Mutating a minibinder against a PAS domain-containing protein

The target was a PAS domain-containing protein from a Limisphaerales bacterium.

Target sequence: MQLKFDWLIVLENLRRGIMVTDVNLDPPRGPRIIYVNRAFTKMSGYNRDEIVGKTPRILQGKHTDRAVLQRLKAALQTRQVFHGQTWNYRKNGEPFMMNWTCYPIYGERGKPIYFVSEHEDVTELESYRMKERLLVNPFDPEANQFFAVLREYRETKARLQRPANL

Starting binder: MSFIQLVLEFYELNEEYQRLAKKYEKMMEEGVSPDDEDAKKIMKEINDVSDDMDDTLEDITDDLKNN

The two are predicted to dock like this:
């Protein structure tokens, strides 16, 4: 049986958010978004015409982990597969936990012609895990950034309220 | 605000709180009086951020109780 696929229809209907970029890693111009599927536009809140021609950095914000982004850049520079997750931001400014895999696509000449990314929105899972850590494991330092921040806050507050005999 | 937004807001407020606290403590180490006009202004900013942090913490606690 010989089938011809309309690959654009397939991409548009995948459950994961798909993004295709060029292979130019040089800031500030690259990489540039060539295509996003329907799942990605729903996840990000950007229409295709708003995001094509931009860089994926449009999704980044204050809580985006720079170490994760550096690992992504290093993987793409060495033509390796990246997998990771960090906070990104929808068009409306809402944070979401983006879990994604990014890898090169090769043409017939053995050189990368695109980077492709597959995205999942794992915000509900991360919210559940954060709540569990706060209710069940309040003293687990690896899982409890919140308690580390709360402790720092309370220690500083107590220090500032001390009489000035220091 | 969602639970995630409350937690991230609390982290952002703490970053500002610590920055202001360090600034104030440096002034005190340099011998600036707590009654100095600039020192009072910074302490007011510290207290305003602390109030916002306490409100955010209450909202986080309420979210945990209701879910």
């Amino acid at each position: 049986m010989q089938l011809k696929f309309d690959w654009l229809i397939v991409l548009e209907n995948l459950r994961r958010g798909i993004m295709v970029t060029d292979v130019n890693l040089d800031p500030p111009r690259g990489p540039r978004i060539i295509y996003v599927n329907r799942a990605f536009t729903k996840m990000s809140g950007y229409n295709r015409d708003e995001i094509v021609g931009k860089t994926p950095r449009i999704l980044q914000g204050k809580h985006t982990d720079r170490a994760v982004l550096q690992r992504l850049k290093a993987a793409l520079q060495t033509r390796q597969v990246f997998h990771g997750q960090t906070w990104n931001y929808r068009k409306n400014g809402e944070p979401f936990m983006m879990n994604w895999t990014c890898y090169p696509i090769y043409g017939e000449r053995g050189k990368p012609i695109y980077f492709v990314s597959e995205h999942e929105d794992v915000t509900e899972l991360e919210s559940y895990r954060m709540k569990e850590r706060l209710l069940v494991n309040p003293f687990d330092p690896e899982a409890n950034q919140f308690f580390a921040v709360l402790r720092e806050y309370r220690e500083t507050k107590a220090r500032l309220q001390r009489p000035a005999n220091l | 605000m969602s639970f995630i937004q409350l937690v991230l807001e609390f982290y952002e407020l703490n970053e500002e709180y610590q920055r202001l606290a360090k600034k104030y403590e440096k002034m005190m180490e340099e011998g600036v009086s707590p009654d100095d006009e600039d020192a009072k202004k910074i302490m007011k900013e510290i207290n305003d951020v602390s109030d916002d942090m306490d409100d955010t913490l209450e909202d986080i606690t309420d979210d945990l109780k209701n879910n």

All structures and binding effects described here were computed rather than measured.

Round 1 tried E12→D + Y17→L in the binder, and predicted affinity improved. Both sites lay in the first helix. The shorter D12 kept the hydrogen bond to target H63 and added a salt bridge to target K62. L17 still lay against target Y153 and T156 but gave up K157, while binder F10 gained contact with Y153. Better charge pairing or a closer fit around that tyrosine could have been responsible. This variant became the reference, the design on which further mutations were built and judged.

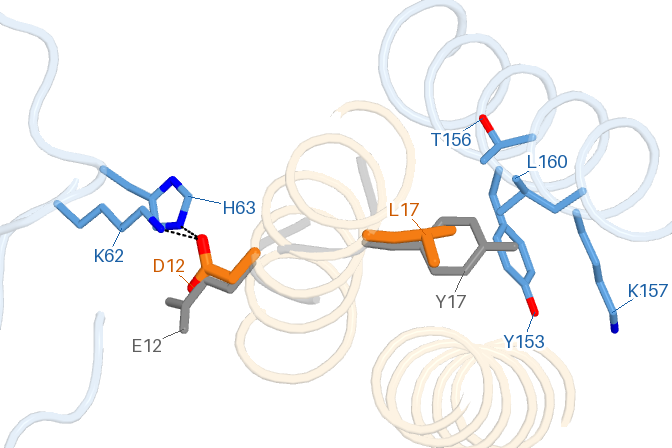
Y17→L and E12→D, with old side chains in gray, new ones in orange, and target residues including K62, H63, Y153 and T156 in blue. These views use one predicted model apiece and draw its polar contacts as dashes; the description keeps to bonds found in a majority of the models.

After L8→F + N14→Q + D54→G in round 2, predicted affinity was much lower. Binder L8 had rested against target H63, W87 and P95, and N14 had hydrogen-bonded to target E152. D54, in the binder's second helix, had made a hydrogen bond to target Y153 and a salt bridge to K157. The variant could not be placed reliably, but glycine can replace neither bond and tends to destabilize helices.

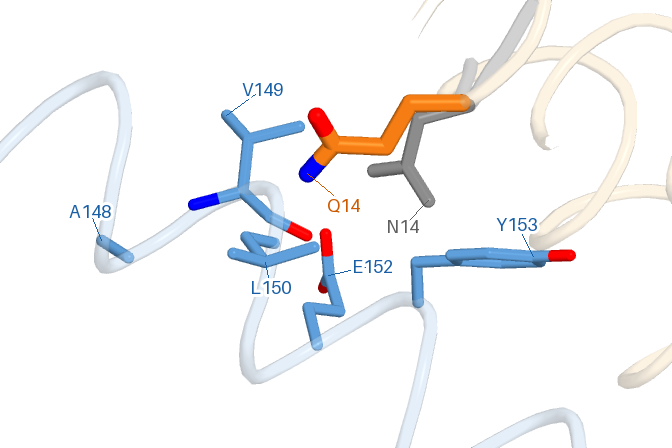
N14→Q overlaid on the earlier pose, near target V149 and E152.

With L8→N + Y11→Q + D54→L in round 3, the binder was predicted to hold the target far less firmly, and no trustworthy complex emerged. Binder Y11 had covered target Q145, F146 and V149 and hydrogen-bonded to the F146 backbone. Amides at 8 and 11 probably suited their largely nonpolar patches poorly, and L54 could not form a salt bridge.

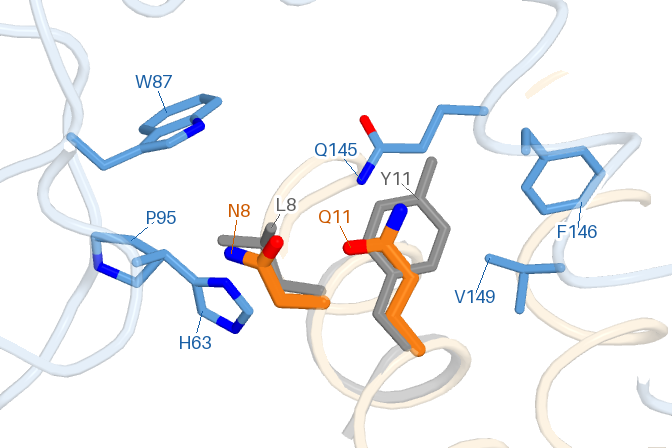
Y11→Q and L8→N overlaid on the earlier pose, near target W87, P95 and F146.

Introducing E25→S + S50→Y + I60→L in round 4 left predicted binding about the same. Binder position 25 traded a salt bridge to target R159 for a hydrogen bond and lost its packing there and on L160. Y50 added packing against target Y153 and K157, and L60 stayed on target F146. Gains and losses may have cancelled, and the reference was retained.

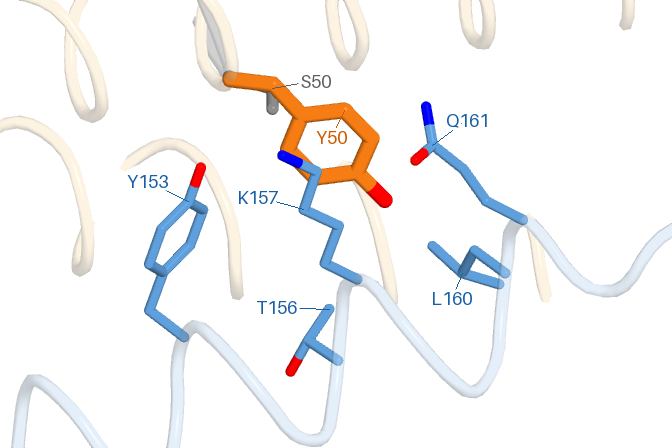
S50→Y beside target Y153, T156 and K157.

In round 5, the computed outcome for Q5→V + S50→F + D54→Y was a large loss against the reference. Binder Q5 had touched target P95, while S50 and D54 had hydrogen-bonded to target Y153. The new contacts were uncertain. Since an aromatic at 50 had been tolerated in round 4, position 54 was a likelier suspect.

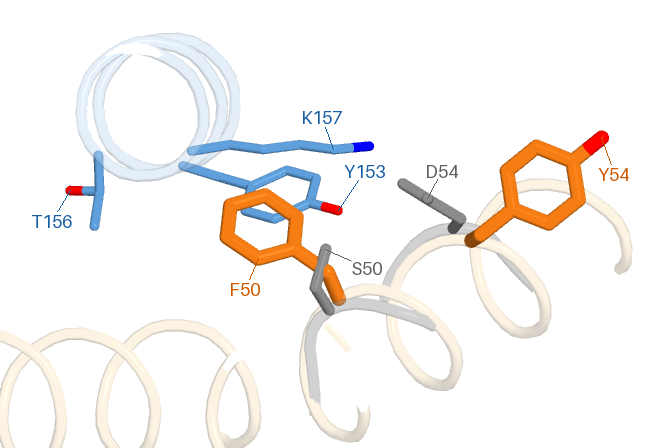
D54→Y and S50→F overlaid on the earlier pose, near target Y153 and K157.

The N14→Q + L57→E variant of round 6 was expected to bind far less tightly than the reference, and it had no dependable binding mode. Binder L57 had sat against target F146 and L150, where burying a carboxylate should be costly. Lengthening N14 might also have disturbed its bond to target E152.

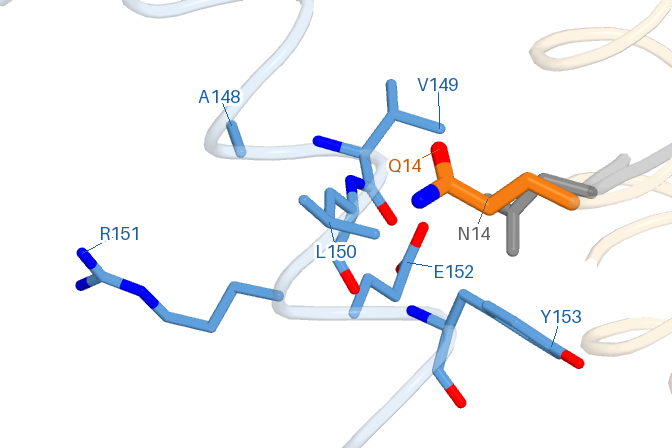
N14→Q overlaid on the earlier pose, near target V149, L150 and E152.

For N14→M + M53→D in round 7, predicted affinity was badly compromised. Methionine lacked the amide that N14 had offered target E152, and aspartate put a charge where M53 had leaned on target Y153. Either swap of polarity could have hurt, but the modelled complex was too uncertain to say.

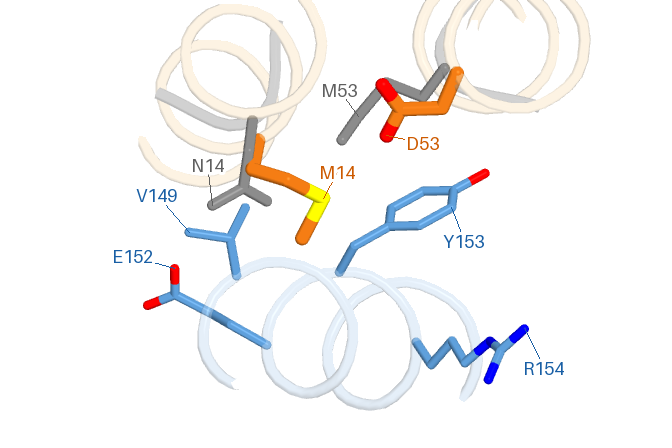
N14→M and M53→D overlaid on the earlier pose, near target E152 and Y153.

After Y24→W + D54→V in round 8, computed affinity was much lower, with no reliable placement. Binder Y24 had only grazed target L160, so losing the D54 bonds to target Y153 and K157 seemed the simpler explanation, though tryptophan's bulk could not be excluded.

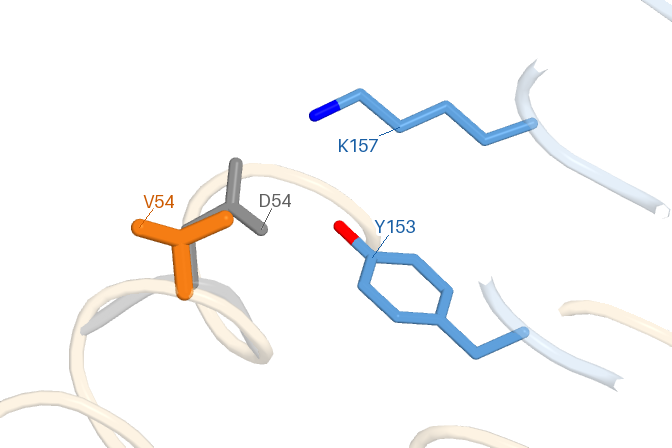
D54→V overlaid on the earlier pose, near target Y153 and K157.

With I4→L + V7→I + E29→A in round 9, the binder was predicted to hold the target more firmly. L4 kept the contacts with target W87, S127 and M130, reached M97 and E126 as well, and gained a backbone hydrogen bond to S127, as did binder F3. The larger I7 spanned from target M130 to F146, and binder Q5 exchanged packing on target P95 for a hydrogen bond to E94. Position 29 made no lasting contact before or after, so better nonpolar filling near the binder's N-terminus was the likeliest cause. All three mutations were carried into the new reference.

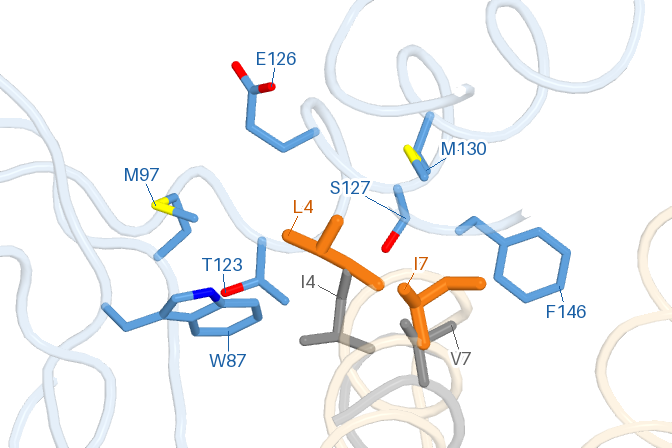
I4→L and V7→I among target W87, M97, S127, M130 and F146.

Introducing D12→E + Y24→V in round 10 weakened predicted binding sharply and left the complex undefined. D12 had bonded to target K62 and H63, yet glutamate had been accommodated there in the starting design, and Y24 had hardly met the target. The contacts did not explain so large a drop. Valine's poor helix propensity may have contributed.

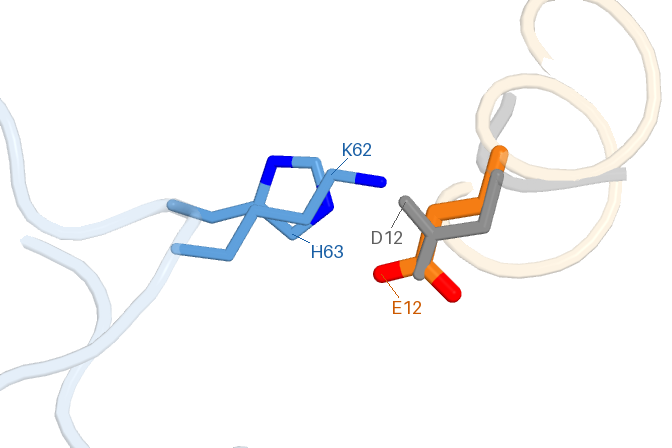
D12→E overlaid on the earlier pose, near target K62 and H63.

In round 11, the predicted outcome for F3→W + L8→V + L17→E was a heavy loss, without a credible binding mode. Binder F3 had nestled among target S127, M130, K131 and L134, where tryptophan might have been too large. V8 might have fallen short of target W87, and E17 brought a charge to the position facing target Y153.

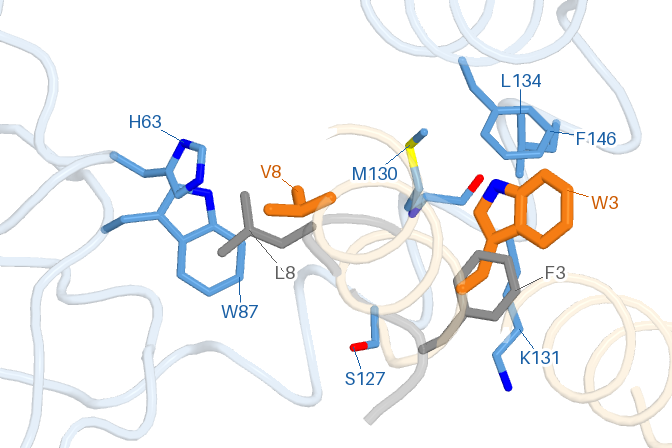
F3→W and L8→V overlaid on the earlier pose, near target W87, M130 and L134.

The D54→W + N67→E variant of round 12 was expected to bind much less tightly than the reference, and its position on the target was unresolved. The binder's terminal N67 had merely brushed target K131, so suspicion again fell on removing the aspartate that engaged target Y153 and K157.

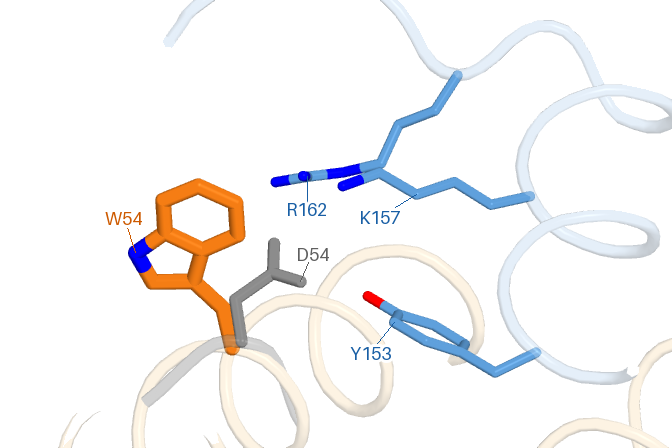
D54→W overlaid on the earlier pose, near target Y153, K157 and R162.

For Q5→N + L17→Q + N67→D in round 13, modelled affinity was severely compromised. The binder shifted, and none of the new residues held a steady contact. Gone were the hydrogen bonds from Q5 to target E94 and the P95 backbone, the packing of L17 against target Y153 and T156, and the hold of F3 on target S127. As in round 11, a polar residue at 17 may have been part of the problem.

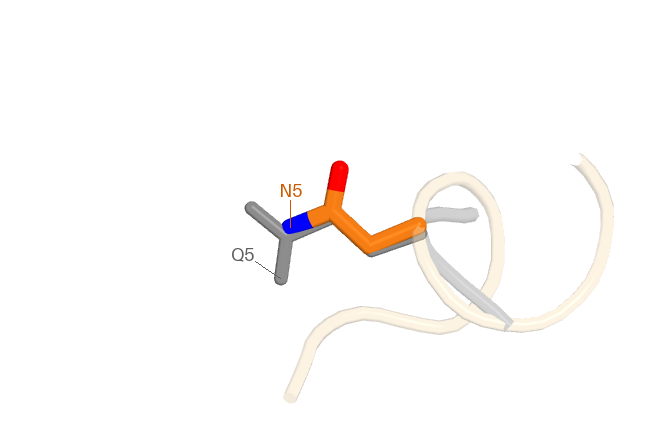
Q5→N with the old binder overlaid on the new pose and no target residue near enough to draw.

After F3→S + D54→Y in round 14, predicted affinity was far lower. No reliable contacts could be assigned, but serine presumably left the patch around target M130 and L134 underfilled, while tyrosine removed the charge paired with target K157.

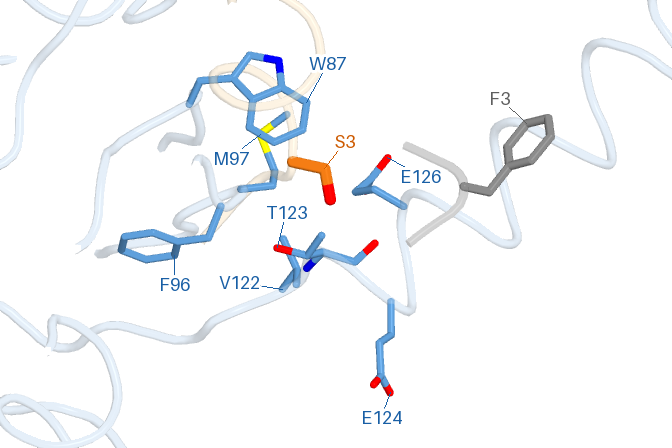
F3→S overlaid on the earlier pose, with target W87, M97, T123 and E126.

With Q5→L + L57→V in round 15, the binder was predicted to hold the target about as firmly as before. L5 replaced hydrogen bonds with packing against target W87, E94 and P95, while V57 drew back until it only skimmed target L150. Either both sites were tolerant or the effects offset each other. Neither mutation was kept.

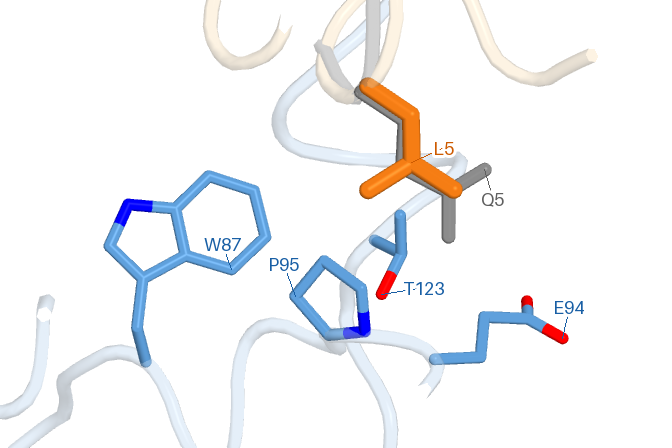
Q5→L beside target W87, E94 and P95.

Introducing L4→Y + Y11→I + M53→F in round 16 greatly weakened predicted binding. The binder moved, Y4 lost target M97, and I11 touched only target Q145, giving up F146 and V149. Binder F3 and F10 also let go of target S127 and Y153, respectively. F53 spread onto target V149 and L150, but apparently could not make up for the losses along the first helix.

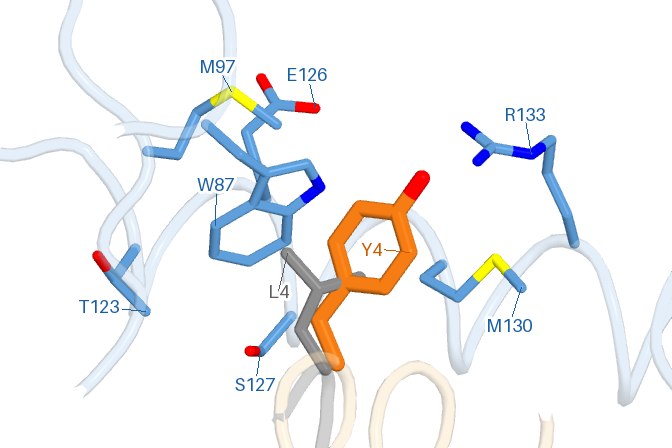
L4→Y among target W87, M97, S127 and M130.

The best design was the round 9 reference, carrying I4→L + V7→I + E12→D + Y17→L + E29→A, and it was predicted to bind far better than the start.

Final sequence: MSFLQLILEFYDLNEELQRLAKKYEKMMAEGVSPDDEDAKKIMKEINDVSDDMDDTLEDITDDLKNN

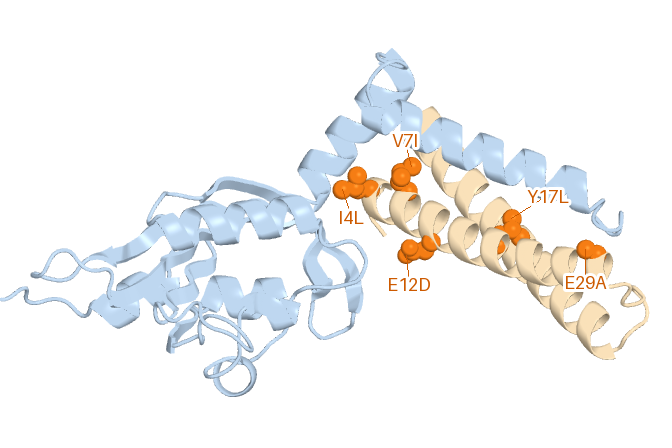
The final complex, with the target in pale blue, the binder in pale orange and side chains differing from the start as orange spheres.

Overall, the predictions favored a well-fitted nonpolar face on the binder's first helix: F3, L4, I7 and L8 over the target's W87 and M130 region, F10 and Y11 on target F146 and V149, and L17 on target Y153. Beside it they favored aspartates, with D12 facing target K62 and H63 and D54 facing target Y153 and K157. Every variant lacking D54 fared far worse, although each carried other mutations too. Binder positions 5, 25, 50, 57 and 60 tolerated some changes. With the same caveat that no mutation was tested alone, the predictions argued against small polar or charged residues at packing positions 3, 8, 11, 17, 53 and 57, against larger aromatics at 3, 4 and 8, and against replacing Y11, N14 or Y24.